# Editing a minibinder against an ABC transporter domain

The surface this binder covers is a stretch of beta sheet in an ABC transporter domain-containing protein from Bilateria, along with the neighboring loops and helices. The binder, 73 residues long, slots a strand between two of the target's strands and lays its helices alongside.

Target sequence: MITIIPQDPVVFSGTLRINLDPLEKHSDKDLWRAIEQSHLKSFVLSLEAGLDYQVSEGRENLSVGQRQQLCLARALLKKTKILVLDEATAAVDLETDKLIQNTIRQEFWDCTVITIAHRLYTVLDYDRILVMDKGTIAEDGKPDDLLENPQSLFYQLASSADLM

Starting binder: GDDDDGFVASLNIKRNNDDDDAEEVVEAMKEIIKKDKKNIQVGILIVNATPEQFEKLINVFEELYKEYVDDDQ

The predicted pose of the binder on its target:
């Protein structure tokens, strides 16, 4: 019941259909719902082949953001209970990253979500923050509690990012 | 924290050897994954890590997740 979205998400050679549903357990209605919830619908509708569009293992015909959205669609189909995100959003534009975060908030609300975040705005409204400094856990608390302490690393990171 | 004893200050950073540091992270991640049957959102920020420390932390997270994926799927 755990889905992991790594920094460089894996896609398989084959169709989008097989990448979404490798065991072929879901109807097209379910596949299109997952695509819509993950904000891939406009992209897939623009493809002449639709769900039969051929994906290469080289990742050259899907962007990093699209691969992340595809992984989220898989997670929706699997009815994931624990979602783990290893975000390197440097390769994903800010607008696409915000769509991905909105999908997580709207569609994974009844899941445990663990995010290794590159950008503070991603986790500012989370329940718990772990700040790992020099390889160990330096801070562990609610974002609001950490932000009340000007000496905390989380406060300093937020201040540097102009979120204060 | 609320009914905790100043939880943030109690996390004391140990400067022992590398094995102790890795085990502390592994145990914290296991606690988060296994203990909380309530839906919770946890953010992890990694700062001031050498490339070696960063790679070690990422490998720890990935190994924990692979173990759970293999069991569930």
């Amino acid at each position: 019941m755990i889905t992991i979205i790594p920094q460089d998400p894996v896609v398989f050679s084959g169709t989008l259909r097989i990448n979404l549903d490798p065991l072929e357990k879901h109807s097209d209605k379910d596949l299109w719902r997952a695509i819509e919830q993950s904000h891939l619908k406009s992209f897939v509708l623009s493809l002449e082949a639709g769900l039969d569009y051929q994906v290469s293992e080289g990742r050259e015909n899907l962007s990093v953001g699209q691969r992340q959205q595809l992984c989220l669609a898989r997670a929706l189909l699997k009815k994931t209970k624990i979602l783990v995100l290893d975000e390197a959003t440097a390769a994903v534009d800010l607008e696409t990253d915000k769509l991905i975060q909105n999908t997580i908030r709207q569609e994974f609300w009844d899941c445990t979500v663990i995010t290794i975040a590159h950008r503070l705005y991603t986790v500012l409204d989370y329940d718990r923050i772990l700040v790992m400094d020099k390889g160990t856990i330096a801070e562990d608390g609610k974002p609001d509690d950490l932000l009340e302490n000007p000496q905390s690393l989380f406060y300093q990171l937020a201040s540097s990012a102009d979120l204060m | 924290g609320d009914d905790d004893d100043g939880f943030v200050a109690s996390l004391n950073i140990k400067r022992n050897n590398d094995d102790d540091d890795a085990e502390e992270v592994v145990e914290a991640m296991k606690e988060i994954i296994k203990k909380d049957k309530k839906n919770i959102q946890v953010g992890i920020l990694i700062v001031n890590a050498t490339p070696e420390q960063f790679e070690k932390l990422i490998n720890v997270f990935e190994e924990l997740y692979k173990e759970y994926v293999d069991d569930d799927q």

Every structure and binding effect here is computed by a model, and none is measured. Each step edits the working design, the best binder so far, and is compared with it.

1. What does Gln41→Asn do to the binder's strand? Gln41 rests against the target's Val113 and Tyr126, and its backbone pairs with Asp127 and Arg128. Predicted affinity holds about level, and the starting design stays. Asparagine keeps those contacts and adds a hydrogen bond to the backbone of Val113, so a shorter amide appears to serve equally well.

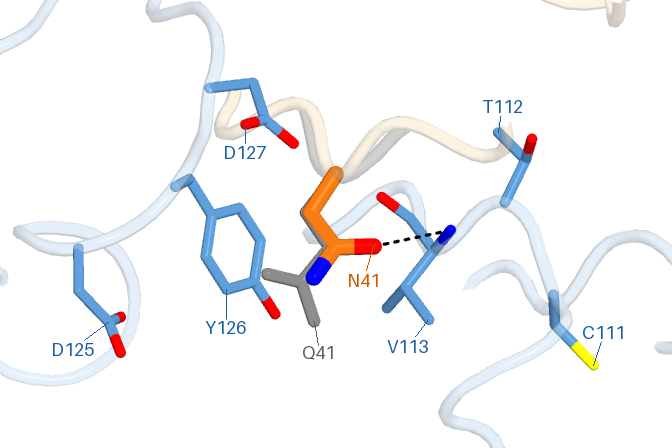
Gln41→Asn near the target's Val113, Tyr126 and Asp127, with the old side chain in gray, the new one in orange and target residues in blue. Throughout, dashed lines are the polar contacts of just the one model drawn; only those that persist from model to model count as bonds in the text.

2. How does Ile44→Lys fare? This isoleucine sits mid-strand among the target's Ile114, Ile116, Leu130 and Met132. The variant is a far poorer predicted binder, and the model cannot place it reliably. The likely cause is a charge pushed into a hydrophobic cluster with nothing to compensate it.

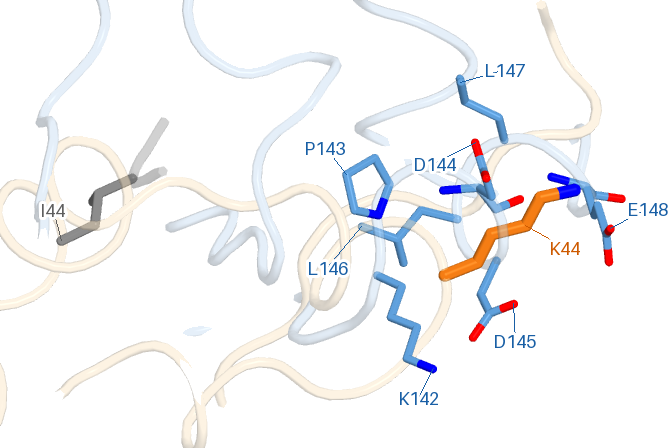
Ile44→Lys, overlaid on the earlier design's pose, with target residues Lys142 through Glu148.

3. What about Leu11→Phe/Gln53→Ala/Tyr68→Leu, all in the binder's helices? Leu11 touches the target's Asp140, Gln53 hydrogen-bonds to the backbone of Lys134, and Tyr68 grazes Ile2. The combination is expected to hurt, and its position on the target is uncertain. Alanine cannot make glutamine's side-chain bond, but any of the three edits could be responsible.

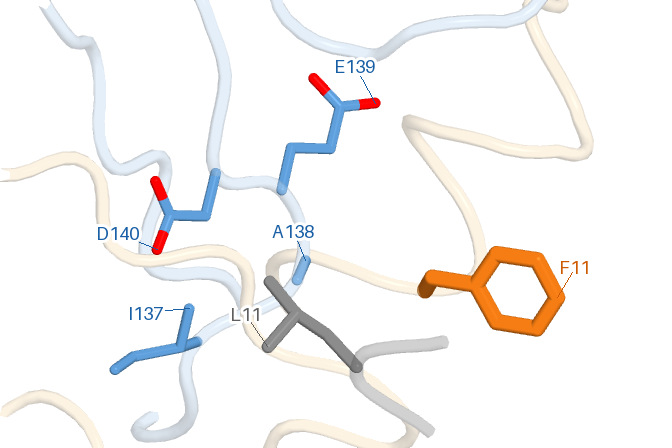
Leu11→Phe, overlaid on the earlier design's pose, with target residues Ile137 through Asp140.

4. What happens with Leu45→Ser? Leu45 points from the binder's strand toward the target's Ala117, Leu120 and Phe154. Predicted affinity falls, and no dependable binding arrangement emerges. A small polar side chain probably leaves this nonpolar pocket underfilled.

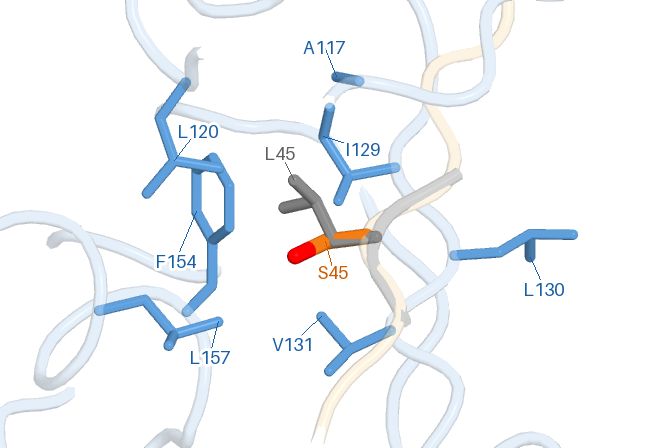
Leu45→Ser with the target's Ala117, Leu120, Phe154 and Leu157.

5. Does Asn39→Lys/Gln41→Lys/Asp72→Asn change the picture? Asn39, in the loop before the strand, bonds to the backbone of the target's Asp110 and touches Cys111. Gln41 lies against the target's Val113 and Tyr126, and Asp72, near the binder's end, meets Met1. The variant scores about even with the working design and is set aside. Lys39 loses its hydrogen bond and Asn72 has no lasting contact, while Lys41 bonds to the backbones of the target's Trp109 and Cys111. These shifts may cancel, or each may matter little.

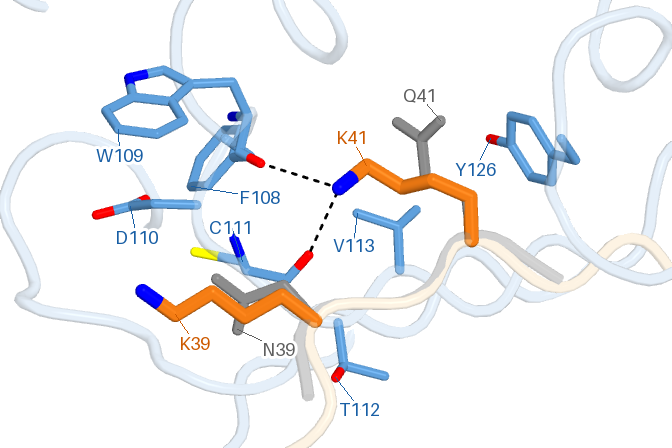
Gln41→Lys and Asn39→Lys near the target's Trp109, Asp110, Cys111 and Tyr126.

6. What does Asn39→Ser do by itself? The loop asparagine touches the target's Asp110 and Cys111 and bonds to the backbone of the former. Predicted affinity barely moves, so the edit is not kept. Serine still touches both residues but drops the hydrogen bond, suggesting that this bond contributes little.

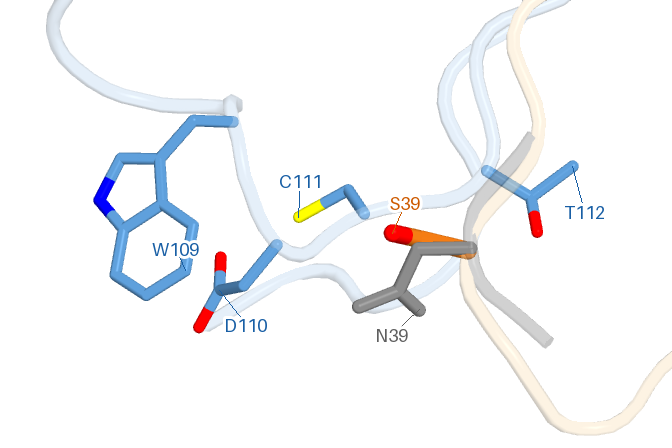
Asn39→Ser beside the target's Asp110 and Cys111.

7. How does the strand take Leu45→Glu? The leucine fills the space by the target's Ala117, Leu120 and Phe154. This design is far inferior by the score, with no trustworthy placement. Glutamate is closer to leucine's size than serine is, yet does worse, which points to the cost of burying a carboxylate.

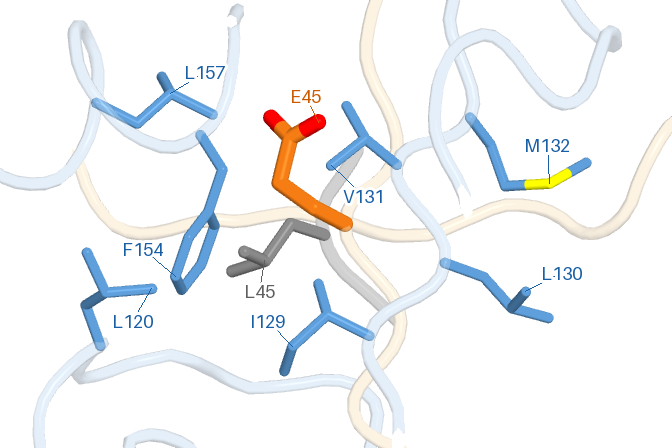
Leu45→Glu with the target's Leu120, Phe154 and Leu157.

8. What comes of Glu24→Pro in the binder's first helix? Glu24 only brushes the target's Thr136 and Ile137. The edit is expected to make little difference and is left behind. Proline still skims Ile137. It often disturbs helices, but the model seems to tolerate it at this peripheral spot.

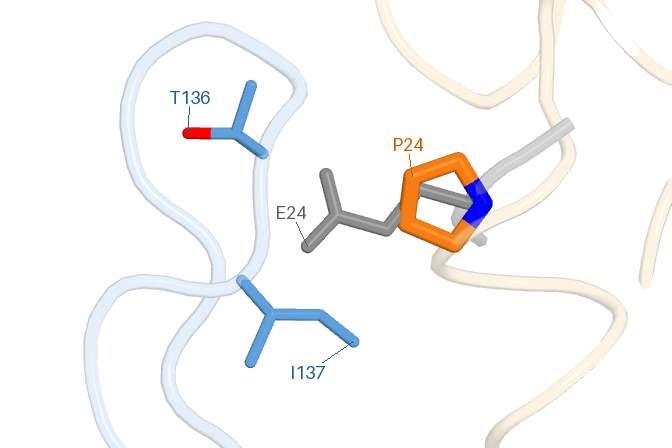
Glu24→Pro next to the target's Thr136 and Ile137.

9. Where does Val25→Lys/Ile40→Leu/Gln41→Asn lead? Val25, in the first helix, leans on the target's Met132. On the binder's strand, Ile40 touches the target's Thr112 and Asp127, and Gln41 touches Val113 and Tyr126. Predicted affinity drops sharply, and the complex becomes uncertain. Asn41 was neutral alone, so suspicion falls on the other edits, especially a lysine beside the nonpolar Met132, though neither is isolated.

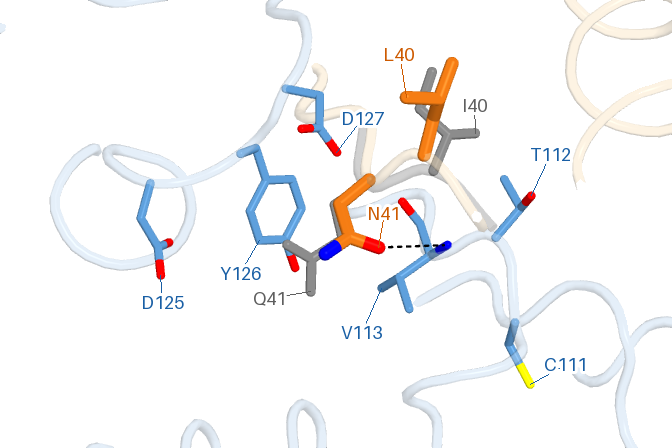
Gln41→Asn and Ile40→Leu near the target's Thr112, Val113, Tyr126 and Asp127.

10. What is the effect of Gly43→Met/Leu45→Val/Asn48→Lys? Gly43 pairs with the backbone of the target's Arg128 and Leu130, Leu45 occupies the pocket by Leu120 and Phe154, and Asn48 hydrogen-bonds to Asp133. The trio scores far below the working design and yields no convincing complex. Methionine may crowd the sheet, valine may underfill the pocket, and lysine may disturb the bond, but their effects cannot be separated.

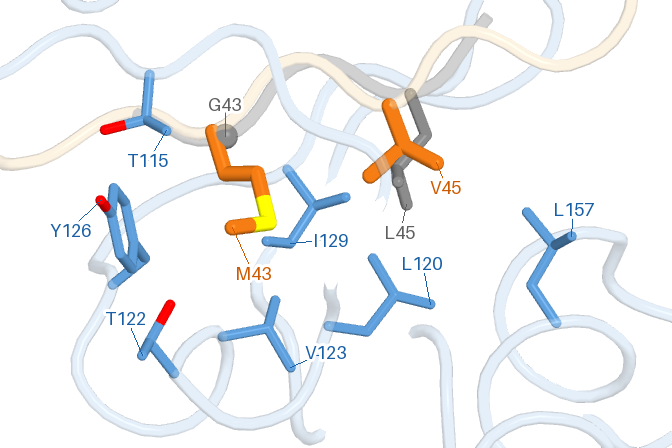
Leu45→Val and Gly43→Met with the target's Thr115, Leu120, Val123, Tyr126 and Ile129.

11. And Ile33→Val/Ile44→Asn/Phe61→Val? From the helices, Ile33 grazes the target's Ile114 and Phe61 presses on Ile116, while Ile44 contacts both, plus Leu130 and Met132. The result is a much poorer predicted binder whose placement is unreliable. All three edits remove nonpolar bulk from the same patch. The polar Asn44 is a plausible culprit, though the two valines may contribute.

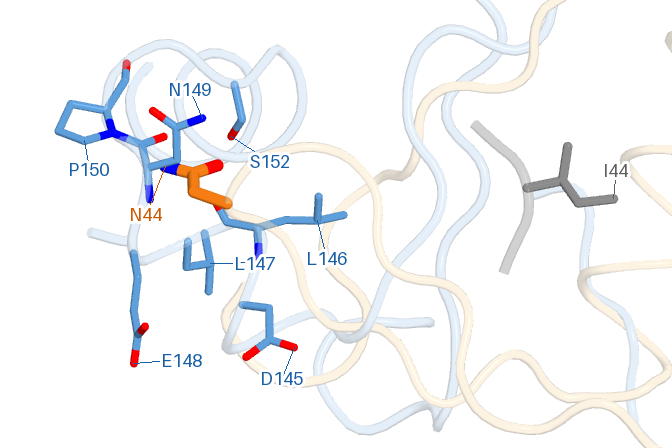
Ile44→Asn, overlaid on the earlier design's pose, with target residues Asp145 through Pro150 and Ser152.

12. How does Val42→Ile/Leu45→Glu/Asp72→Tyr compare? Val42 touches the target's Leu130, Leu45 faces Ala117, Leu120 and Phe154, and Asp72 meets Met1. The set is expected to hurt, and the model settles on no clear complex. Glu45 alone could account for the loss. The drop is smaller than in step 7, but without reliable contacts the difference is unexplained.

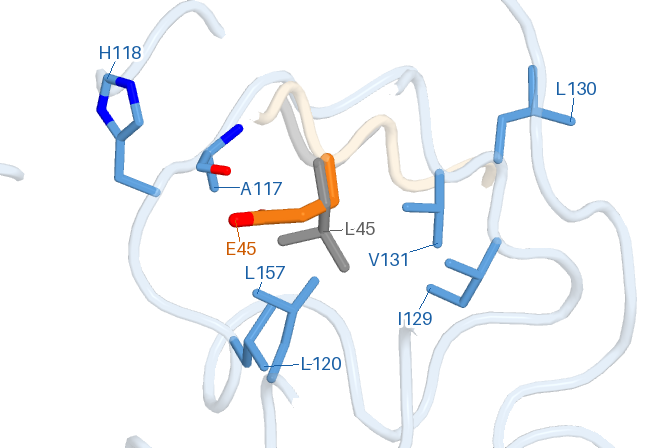
Leu45→Glu with the target's Ala117, His118, Leu120 and Leu157.

13. What follows from Lys38→Arg/Ile40→Phe/Ile46→Lys? The backbone of Lys38 bonds to the target's Thr112, Ile40 lies against Thr112 and Asp127, and Ile46 covers Ile116. The variant is inferior by the score, and how it docks is unclear. A charge beside the target's Ile116 could be the trouble, as could the bulky ring at position 40.

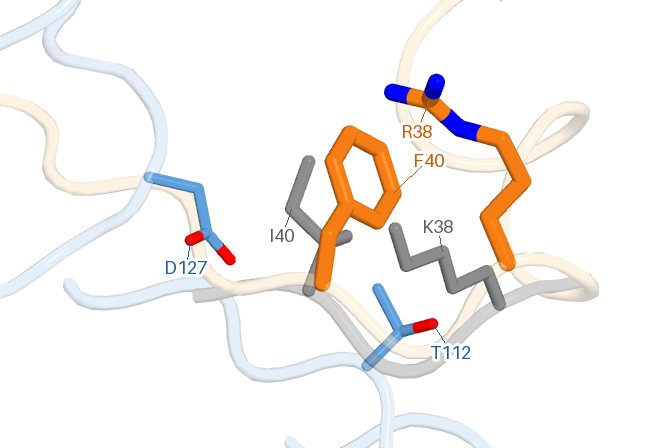
Ile40→Phe and Lys38→Arg near the target's Thr112 and Asp127.

14. What does Ile44→Gln, an uncharged replacement, do? The isoleucine again starts among the target's Ile114, Ile116, Leu130 and Met132. Predicted affinity falls steeply, leaving no credible docked structure. Alongside the lysine and asparagine variants, this suggests that the cluster disfavors polar groups whether or not they carry a charge.

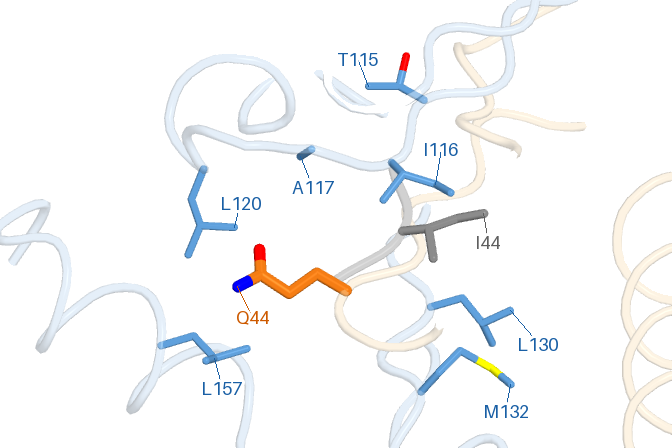
Ile44→Gln with the target's Ile116, Leu130 and Met132.

15. How does Ile40→Glu play out at the start of the strand? Ile40 touches the target's Thr112 and Asp127, and its backbone pairs with Val113. The variant is about as good a predicted binder, and the working design is unchanged. Glutamate keeps the pairing and now lies against the target's Asp127 and Arg128, while the binder's Leu45 trades contact with the target's Ala117 for His118. The polar surroundings of position 40 probably accommodate a charge.

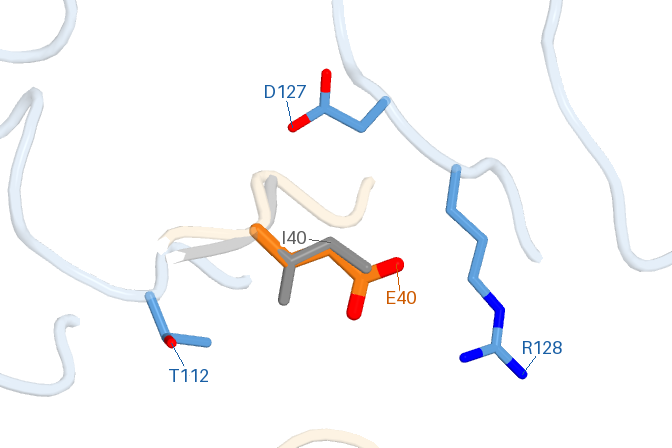
Ile40→Glu near the target's Thr112, Asp127 and Arg128.

16. What does Tyr65→Lys bring to the second helix? The tyrosine ring lies on the target's Ile4 and Val84. Predicted affinity rises substantially, and this becomes the working design. Lys65 lies along the target's Ile2 and Ile4, despite a like charge nearby at Lys78. Elsewhere, the binder's Ile33 reaches the target's Ile82, Leu45 reaches Leu157, and the Ile40 backbone bonds to Thr112, while Gln41 loses Val113 and Phe61 loses Ile116. A slimmer, flexible side chain may let the binder settle differently, though the contacts do not fully explain so large a gain.

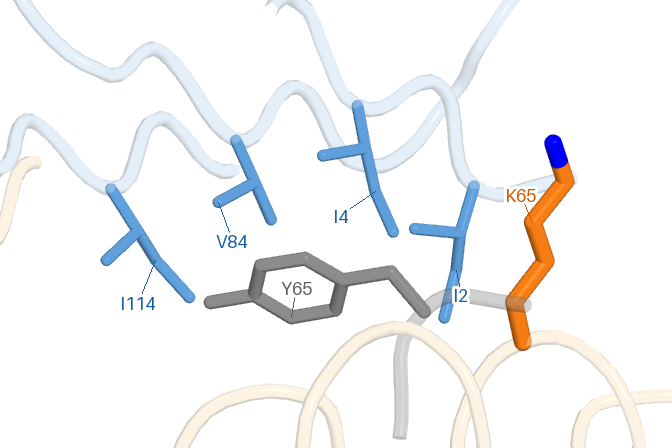
Tyr65→Lys with the target's Ile2, Ile4, Val84 and Ile114.

17. What does Gln41→Lys do with Lys65 in place? Gln41 now touches the target's Tyr126 and still pairs with Asp127 and Arg128. The variant scores below the working design and is dropped. Lysine keeps these contacts and adds the target's Val113, and the binder's Ile33 picks up Ile2. However, the binder's Asn39 and Ile40 lose their hydrogen bonds to the target's Asp110 and Thr112. The loop may be loosened, but the same lysine was part of a neutral set in step 5, so its cost seems to depend on context.

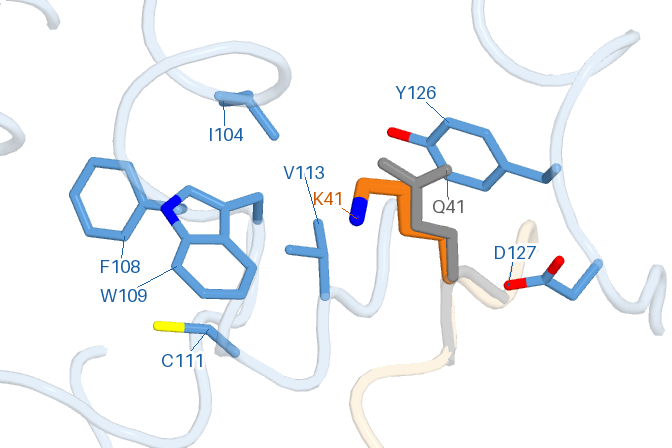
Gln41→Lys with the target's Trp109, Cys111, Val113, Tyr126 and Asp127.

18. What is the result of Leu45→Ile/Ile58→Met/Val69→Glu? Leu45 now contacts the target's Ala117, Leu120, Phe154 and Leu157. In the second helix, Ile58 grazes the target's Ile116, and Val69 has no consistent partner. The variant is a better predicted binder and becomes the working design. Ile45 keeps its backbone pairing and the target's Leu120 and Phe154, but gives up Ala117 and Leu157. Met58 brushes the target's Ile4 and Ile116, and Glu69 skims Met1 and Ile2. Isoleucine suits strands, and Glu69 could stabilize the helix by pairing with the binder's Lys65, but no single edit can be credited.

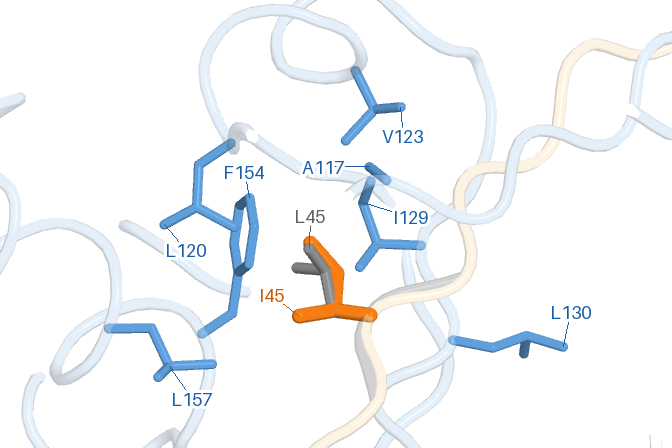
Leu45→Ile with the target's Ala117, Leu120, Phe154 and Leu157.

The best design overall carries Leu45→Ile/Ile58→Met/Tyr65→Lys/Val69→Glu. It scores far above the starting binder, and its interface is modelled with confidence.

Final binder: GDDDDGFVASLNIKRNNDDDDAEEVVEAMKEIIKKDKKNIQVGIIIVNATPEQFEKLMNVFEELKKEYEDDDQ

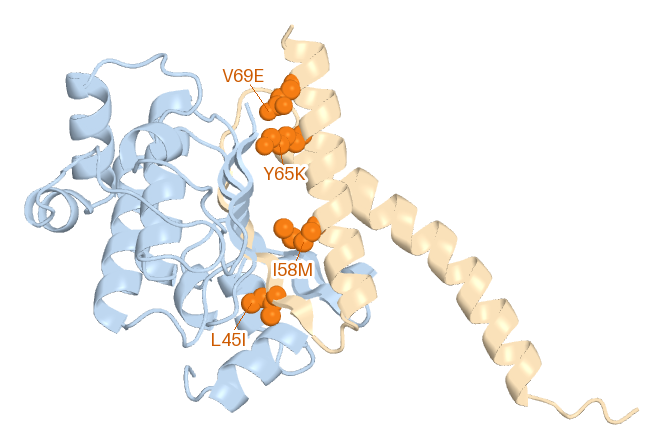
The final complex, with the target in pale blue, the binder in pale orange and the side chains that differ from the start as orange spheres.

The predictions favor a binder whose strand, residues 40 to 47, pairs with the target's backbone on both sides and anchors itself with nonpolar side chains. Position 44 favors isoleucine against the target's Ile114, Ile116, Leu130 and Met132. Position 45 favors leucine or isoleucine against Leu120 and Phe154. Every polar or charged replacement tried at either position lowers predicted affinity. The binder's Val25, Gly43 and Ile46 seem worth keeping too, although they were changed only in combinations.

In the second helix, the predictions favor lysine over tyrosine at position 65, along the target's Ile2 and Ile4. In the final model, the binder's Phe61 covers the target's Ile4, Val84 and Ile114, and its Glu31 forms a salt bridge with Arg128, though neither is tested alone.

The margins look more forgiving: in the starting design, Pro24, Ser39, Glu40 and Asn41 are each predicted to be about neutral. The main things to avoid are polar groups at binder positions 44 and 45 and, once Lys65 is present, lysine at position 41.